Designing a nanobody against an Acidobacteriota ABM domain protein

This site on an ABM domain-containing protein from an Acidobacteriota bacterium posed a problem of mixed chemistry. Its strands presented nonpolar side chains and backbone groups, while a neighbouring helix carried both acidic and basic residues. Covering such a surface displaces water from groups with very different needs.

Target sequence: MTAVIALVWMFDVRPDMTHDFERFYGADGDWTALSRRSRSFLGSSFLKDIASSSRYLLVEYWGEMVVYEKHVASFEKAIEALQRERDRFVLRMDAVGVFNALDTPDRKGPTWSRRGG

Starting nanobody: QVQLVESGGGSVQAGGSLRLSCAASGSIFRILTMGWFRQAPGKEREGVAALDRGSRRKYYADSVKGRFTVSLDNAKNTVYLQMNSLKPEDTALYYCAADPRVNRLPLDPSEYDYWGQGTQVTVSA

Folding the sequences together gives this model.
């Protein structure tokens, strides 16, 4: 049984560049496209603070930390370039940590169509 | 838990060169900024050079620009400080520091969570 890990970052973003930031880490963004190059990338939760329209949390899910580390090494120059682009949008960034993604009942991620029931 | 170990200090005559190394271990994910600081006897600790580990953006104190170069070997989790054209006023205990944040005041020692034990650099006239 393979444990899932979560890599967590927090960002404060320039208020005039939140659209570009959201695209960059969003489903069709360049960062996400690079993460998807690895079969060990399992998806992400990209969260916007309700109380602050320019503060975000990014959670990326990976199968193993060692595979994430090899991915970073394999794409070092591409990642460096993307991080320089990200710096144009970001005022502050914090590498919060690496966590085990514990099982919880019925967790499937955001499903707006299932709330009505 | 991040551990930092400095090496490469020593004695050199003015005009000489030294290369300091700082090897990081432990929770490497929590290292987004690395910096070099120094403290001479009777003086406050001051920022020398710093590097954003991801984007590789570099920062230098005015007193060392053009003479010192910070660099990173990401595969070895090691940051280097190449010190050229050394002056007696560069004599100090040099510390490596690391922090889980970026886009802060990278030469301000109060902004860093993790510290090494230091390595002595002595520059004689």
């Amino acid at each position: 049984m393979t444990a899932v890990i979560a890599l967590v970052w927090m960002f404060d973003v320039r208020p005039d560049m939140t659209h570009d930031f959201e695209r960059f880490y969003g489903a069709d963004g360049d960062w996400t496209a690079l993460s998807r190059r690895s079969r060990s990338f399992l998806g992400s939760s990209f969260l916007k603070d309700i109380a602050s329209s320019s503060r975000y949390l990014l959670v990326e899910y990976w199968g193993e930390m060692v595979v994430y580390e090899k991915h970073v090494a394999s794409f070092e120059k591409a990642i460096e370039a993307l991080q320089r682009e990200r710096d144009r949008f970001v005022l502050r960034m914090d590498a919060v940590g690496v966590f085990n993604a514990l099982d919880t009942p019925d967790r499937k991620g955001p499903t707006w169509s299932r709330r009505g029931g | 838990q991040v551990q930092l170990v400095e090496s490469g200090g020593g004695s050199v005559q003015a005009g000489g060169s030294l290369r300091l190394s700082c090897a990081a271990s432990g929770s490497i994910f929590r290292i987004l900024t690395m910096g070099w600081f120094r403290q001479a006897p009777g003086k406050e600790r001051e920022g020398v050079a710093a590097l954003d580990r991801g984007s590789r953006r570099k920062y230098y104190a005015d007193s060392v620009k053009g003479r010192f170069t910070v660099s990173l070997d990401n595969a070895k989790n090691t940051v280097y400080l190449q010190m050229n054209s050394l002056k007696p006023e560069d004599t100090a205990l040099y510390y490596c520091a690391a922090d889980p944040r970026v886009n802060r005041l990278p030469l301000d020692p109060s902004e860093y969570d993790y510290w090494g034990q230091g390595t002595q650099v002595t520059v004689s006239a």

All structures and binding effects described here were predicted by computation, not measured. Residues are numbered sequentially along each chain, rather than by an antibody scheme, and every edit was made in the binder. Initially, its CDR1 and CDR3 loops lay against the target's strands, and CDR2 faced the helix.

1. After F29->S and V102->R, the binder was predicted to bind far more loosely. In CDR1, F29 had rested against target L7, V8, W9, M65, A95, G97 and V98, while V102 in CDR3 had shared a backbone hydrogen bond with target M93. The variant could not be placed reliably. Serine probably left the nonpolar patch uncovered, although the arginine may also have contributed.

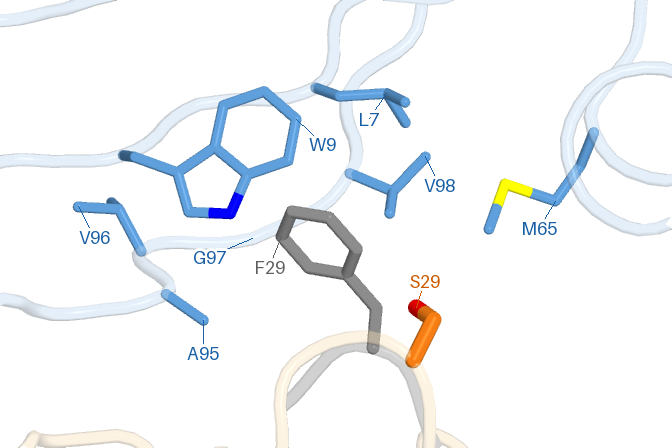
F29->S overlaid on the earlier pose, with the old side chain gray, the new one orange, and target residues including L7, W9 and M65 blue. Throughout, dashed lines are the polar contacts of just the one model drawn; a bond that most other predictions lack is treated as absent in the text.

2. The R56->Q variant's predicted engagement with the target faded. In CDR2, R56 had formed a salt bridge with target E76 and lain against E80. With glutamine, the binding geometry became uncertain, suggesting that this acidic stretch of helix favored a positive partner.

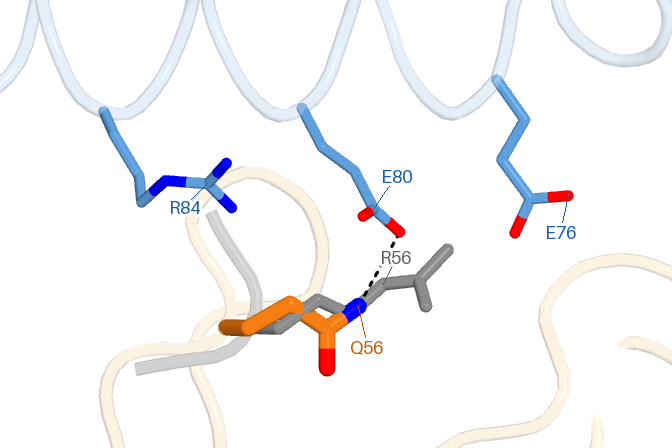
R56->Q beside target E76, E80 and R84.

3. When P100->L was made, binding was expected to be much poorer. The backbone of P100 in CDR3 had hydrogen-bonded to that of target A95, and no dependable arrangement emerged with leucine. Proline restricts backbone rotation, so it may have held the loop in shape for this pairing.

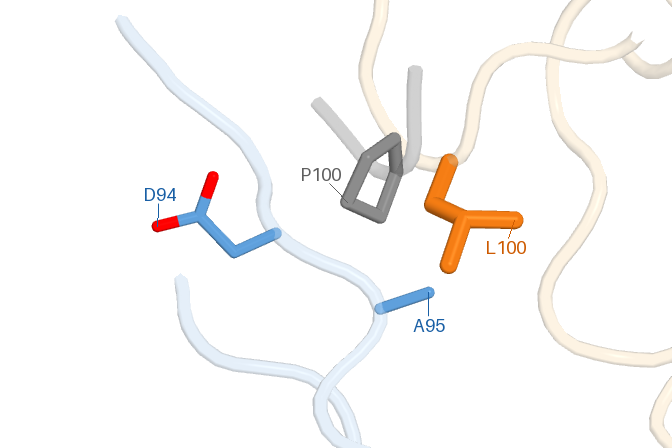
P100->L beside target D94 and A95.

4. After F29->L and R56->S, modelled binding was far looser. The edits removed the ring on the target's nonpolar patch and the charge paired with target E76, leaving the complex poorly defined. Leucine may have been an inadequate substitute for a broad, flat ring, but its effect could not be separated from the lost charge.

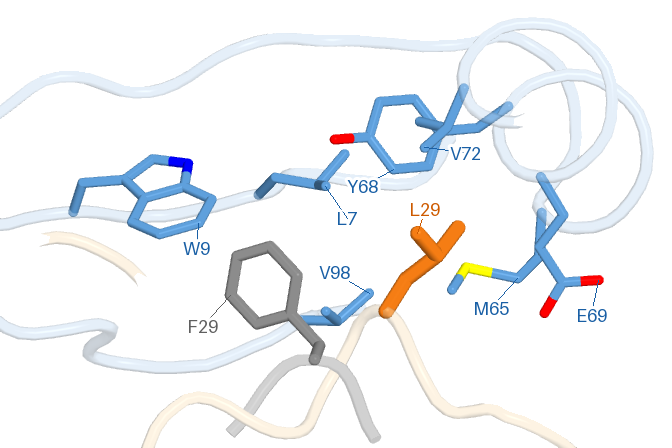
F29->L among target residues including L7, W9, M65 and Y68.

5. The variant with G54->Y and S55->R lost much of its predicted engagement. Binder G54 had only grazed target E80 and Q83, while S55 had touched target R84 and made a backbone hydrogen bond with it. No clear binding mode remained, perhaps because two large side chains together crowded CDR2 against the target.

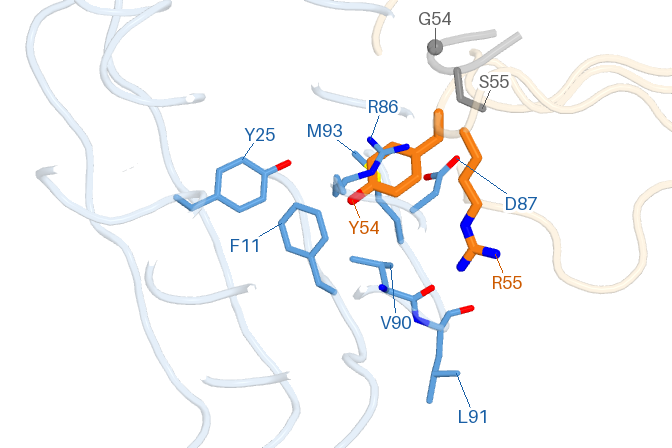
G54->Y and S55->R overlaid on the earlier pose, near target residues including R86, D87 and M93.

6. When S55->I and R56->K were made, binding was expected to be better. I55 kept the backbone hydrogen bond to target R84 and extended its packing to Q83 and D87. K56 formed a salt bridge with target E80, where arginine had paired with E76. Isoleucine plausibly covered the carbon-rich stems of the helix side chains while lysine preserved the charge, though neither edit was isolated. Both were carried forward in the best design so far.

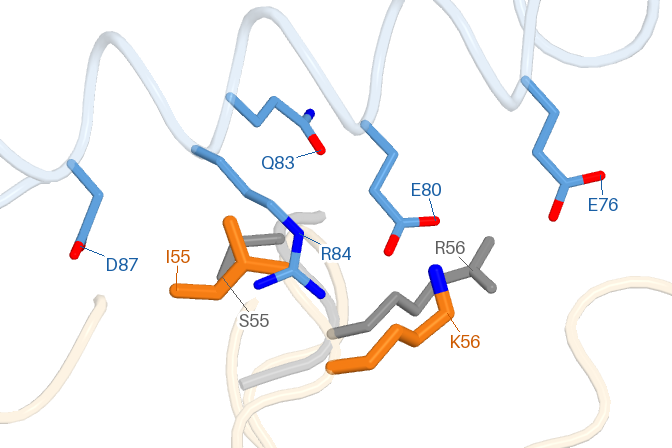
S55->I and R56->K beside target E76, E80, Q83, R84 and D87.

7. After F29->Q, the binder was predicted to hold far more loosely. The ring had contacted target L7, W9, A95, G97 and V98, and without it the binder's position was uncertain. This single edit suggested that a polar amide, costly to strip of water, suited the patch poorly.

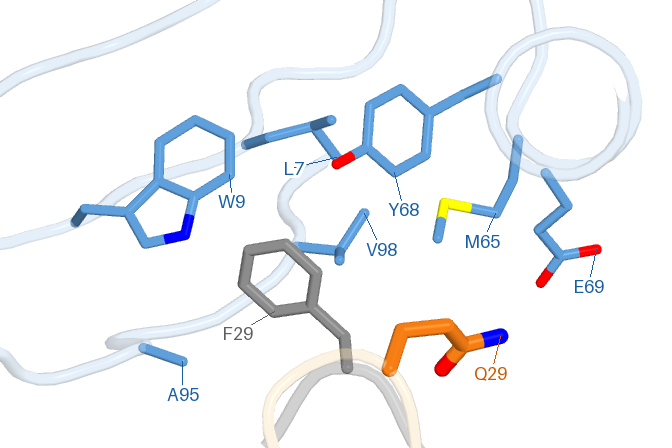
F29->Q overlaid on the earlier pose, near target residues including L7, W9 and V98.

8. With L32->W and I55->S, the variant's computed engagement faded sharply. L32 in CDR1 had nestled against target M93 and A95, and I55 against the helix. The variant had no reliable placement. Tryptophan may have been too bulky, while the return to serine probably surrendered helix packing.

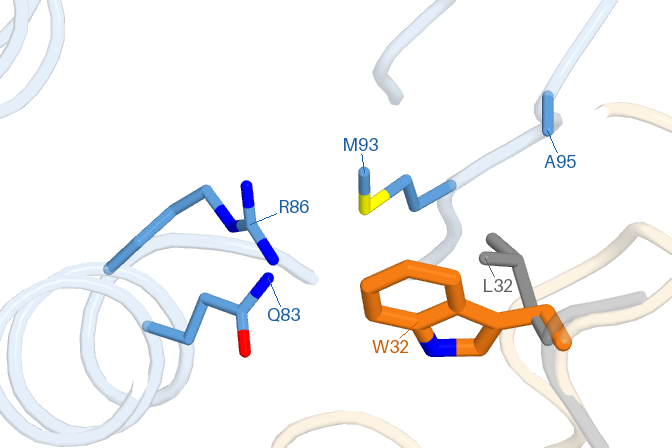
L32->W overlaid on the earlier pose, near target Q83, R86, M93 and A95.

9. When L105->R was made, predicted binding was much poorer. Neither leucine nor arginine at this CDR3 position touched the target consistently, so the contacts did not explain the result.

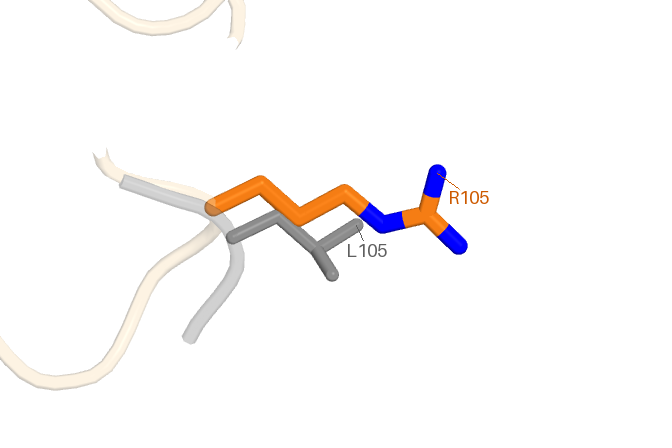
L105->R, with no target residue close enough to be drawn.

10. After D99->G, the binder was predicted to bind tighter. This CDR3 residue made no lasting target contact before or after. Removing a charge and freeing the backbone may have helped neighbouring binder P100 settle against the strand, but the contacts offered no direct explanation. G99 joined I55 and K56 in the best design so far.

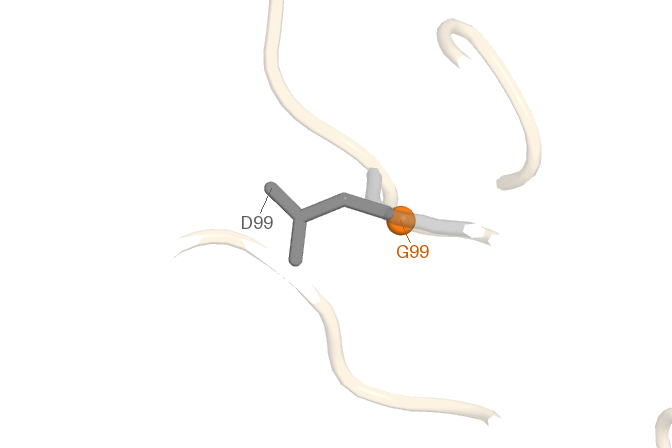
D99->G, with no target residue near enough to show.

11. The variant with F29->Y and R30->G showed far weaker modelled engagement. F29 had covered the nonpolar patch, while R30 had hydrogen-bonded to the backbone of target A95 and V96 and leaned on V96 and G97. No trustworthy complex emerged. Burying tyrosine's hydroxyl, losing arginine's hydrogen bonds, or both could have been responsible.

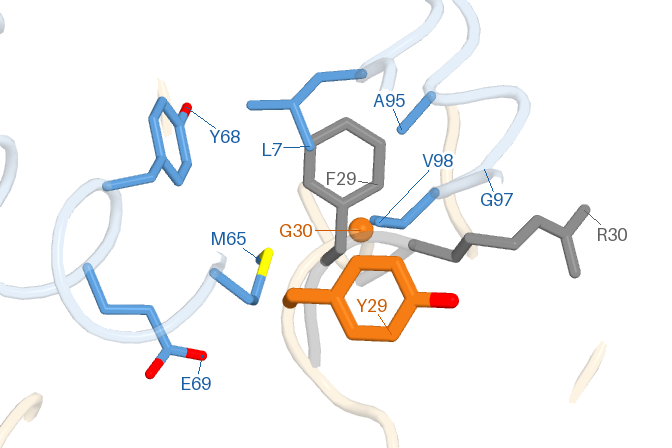
F29->Y and R30->G overlaid on the earlier pose, near target residues including L7, M65, A95 and G97.

12. When D52->E and L105->R were made, binding was expected to be better. D52 in CDR2 had no persistent target contact, whereas E52 lay near the like charge of target D87, and position 105 still lacked a steady partner. These contacts did not explain the gain. Because L105->R alone had fared badly, its effect may have depended on G99 or E52, or been outweighed by D52->E. Both edits entered the best design so far.

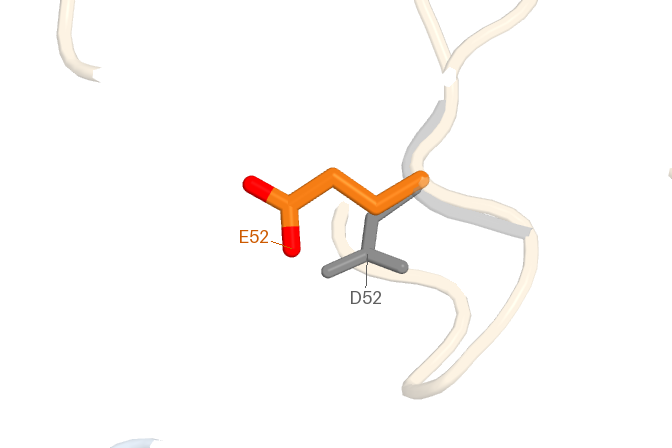
D52->E, with no target residue close enough to be drawn.

13. After I55->D and R101->K, predicted binding was far looser. D55 retained the contacts with target R84 but lost the packing on Q83 and D87, and put a negative charge near D87. K101 touched target D94 as arginine had, without lying close to target R92, and binder K56 gained a salt bridge with target E76. Repulsion and lost packing at position 55 seemed the likelier cause, although the edits were not tested separately.

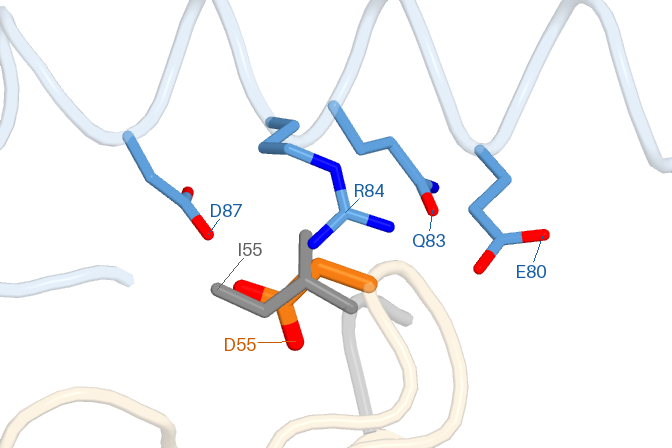
I55->D beside target E80, Q83, R84 and D87.

14. The G54->Q variant's computed engagement remained about steady. Where glycine had scarcely reached the helix, glutamine lay against target Q83 and M93 and hydrogen-bonded to R86. There was evidently room for a side chain, but the cost of ordering and desolvating it may have cancelled the new contacts. G54 was retained.

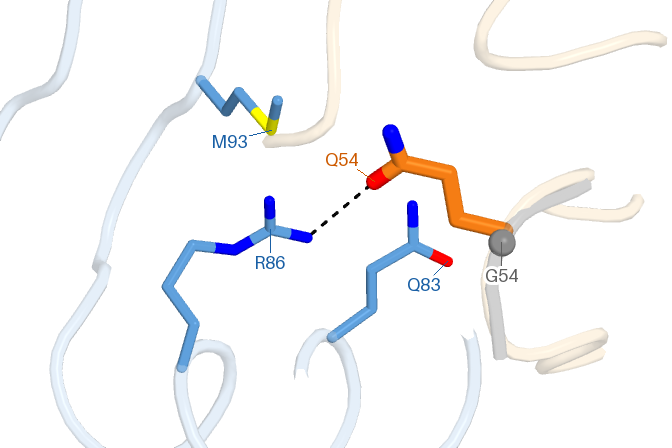
G54->Q beside target Q83, R86 and M93.

15. When G54->E and V102->T were made, binding was expected to be much poorer. Unlike glycine, E54 packed against target Q83 and formed a salt bridge with R86. T102 kept the backbone pairing with target M93 and added packing and a hydrogen bond there. Elsewhere, binder L32 reached target D94, binder N103 bonded to the backbone of target L91, and binder R104 approached the like charge of target R92. The mostly favorable contacts did not account for the loss, though that repulsion or the burial of polar groups may have contributed.

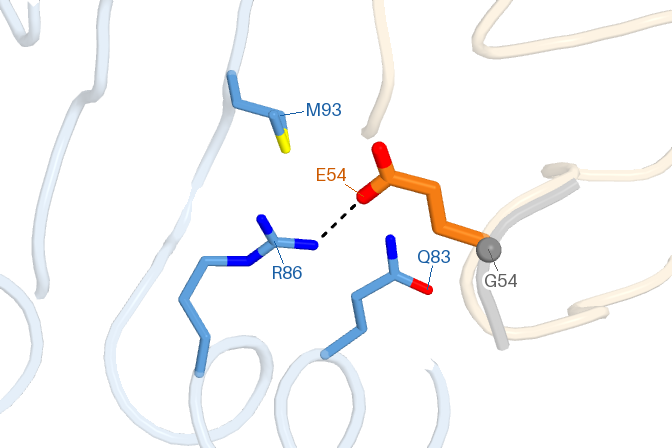
G54->E beside target Q83, R86 and M93.

The best design overall was variant 12, carrying D52->E, S55->I, R56->K, D99->G and L105->R. It was predicted to bind far better than the starting nanobody. Its confidently modelled interface also included a salt bridge from binder R57 to target D87 and a hydrogen bond from binder framework residue N74 to target E76.

Final sequence: QVQLVESGGGSVQAGGSLRLSCAASGSIFRILTMGWFRQAPGKEREGVAALERGIKRKYYADSVKGRFTVSLDNAKNTVYLQMNSLKPEDTALYYCAAGPRVNRRPLDPSEYDYWGQGTQVTVSA

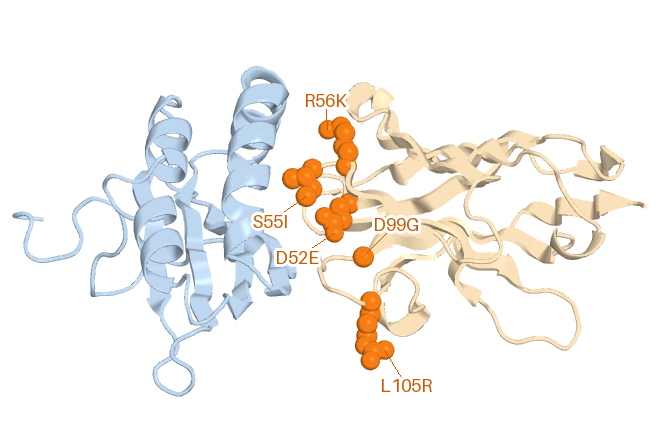
The final complex, with the target pale blue, the binder pale orange, and side chains that differ from the start as orange spheres.

Along the target's strands, the predictions favored a binder with phenylalanine at 29, covering the patch around target L7, W9 and V98, and proline at 100, pairing with target A95. Binder R30 and V102 supplied further hydrogen bonds to the strand backbone and L32 added compact nonpolar packing, although these were only edited alongside other positions. Against the helix, the predictions favored a nonpolar side chain such as isoleucine at 55 and a positive charge at 56, facing target E76 and E80. They also favored binder G99 and, on that background, E52 with R105, for reasons the contacts left open. The changes to avoid were a polar residue at 29, loss of proline at 100 or of charge at 56 and, less certainly, extra bulk at 32, large residues at both 54 and 55, or an acid at either.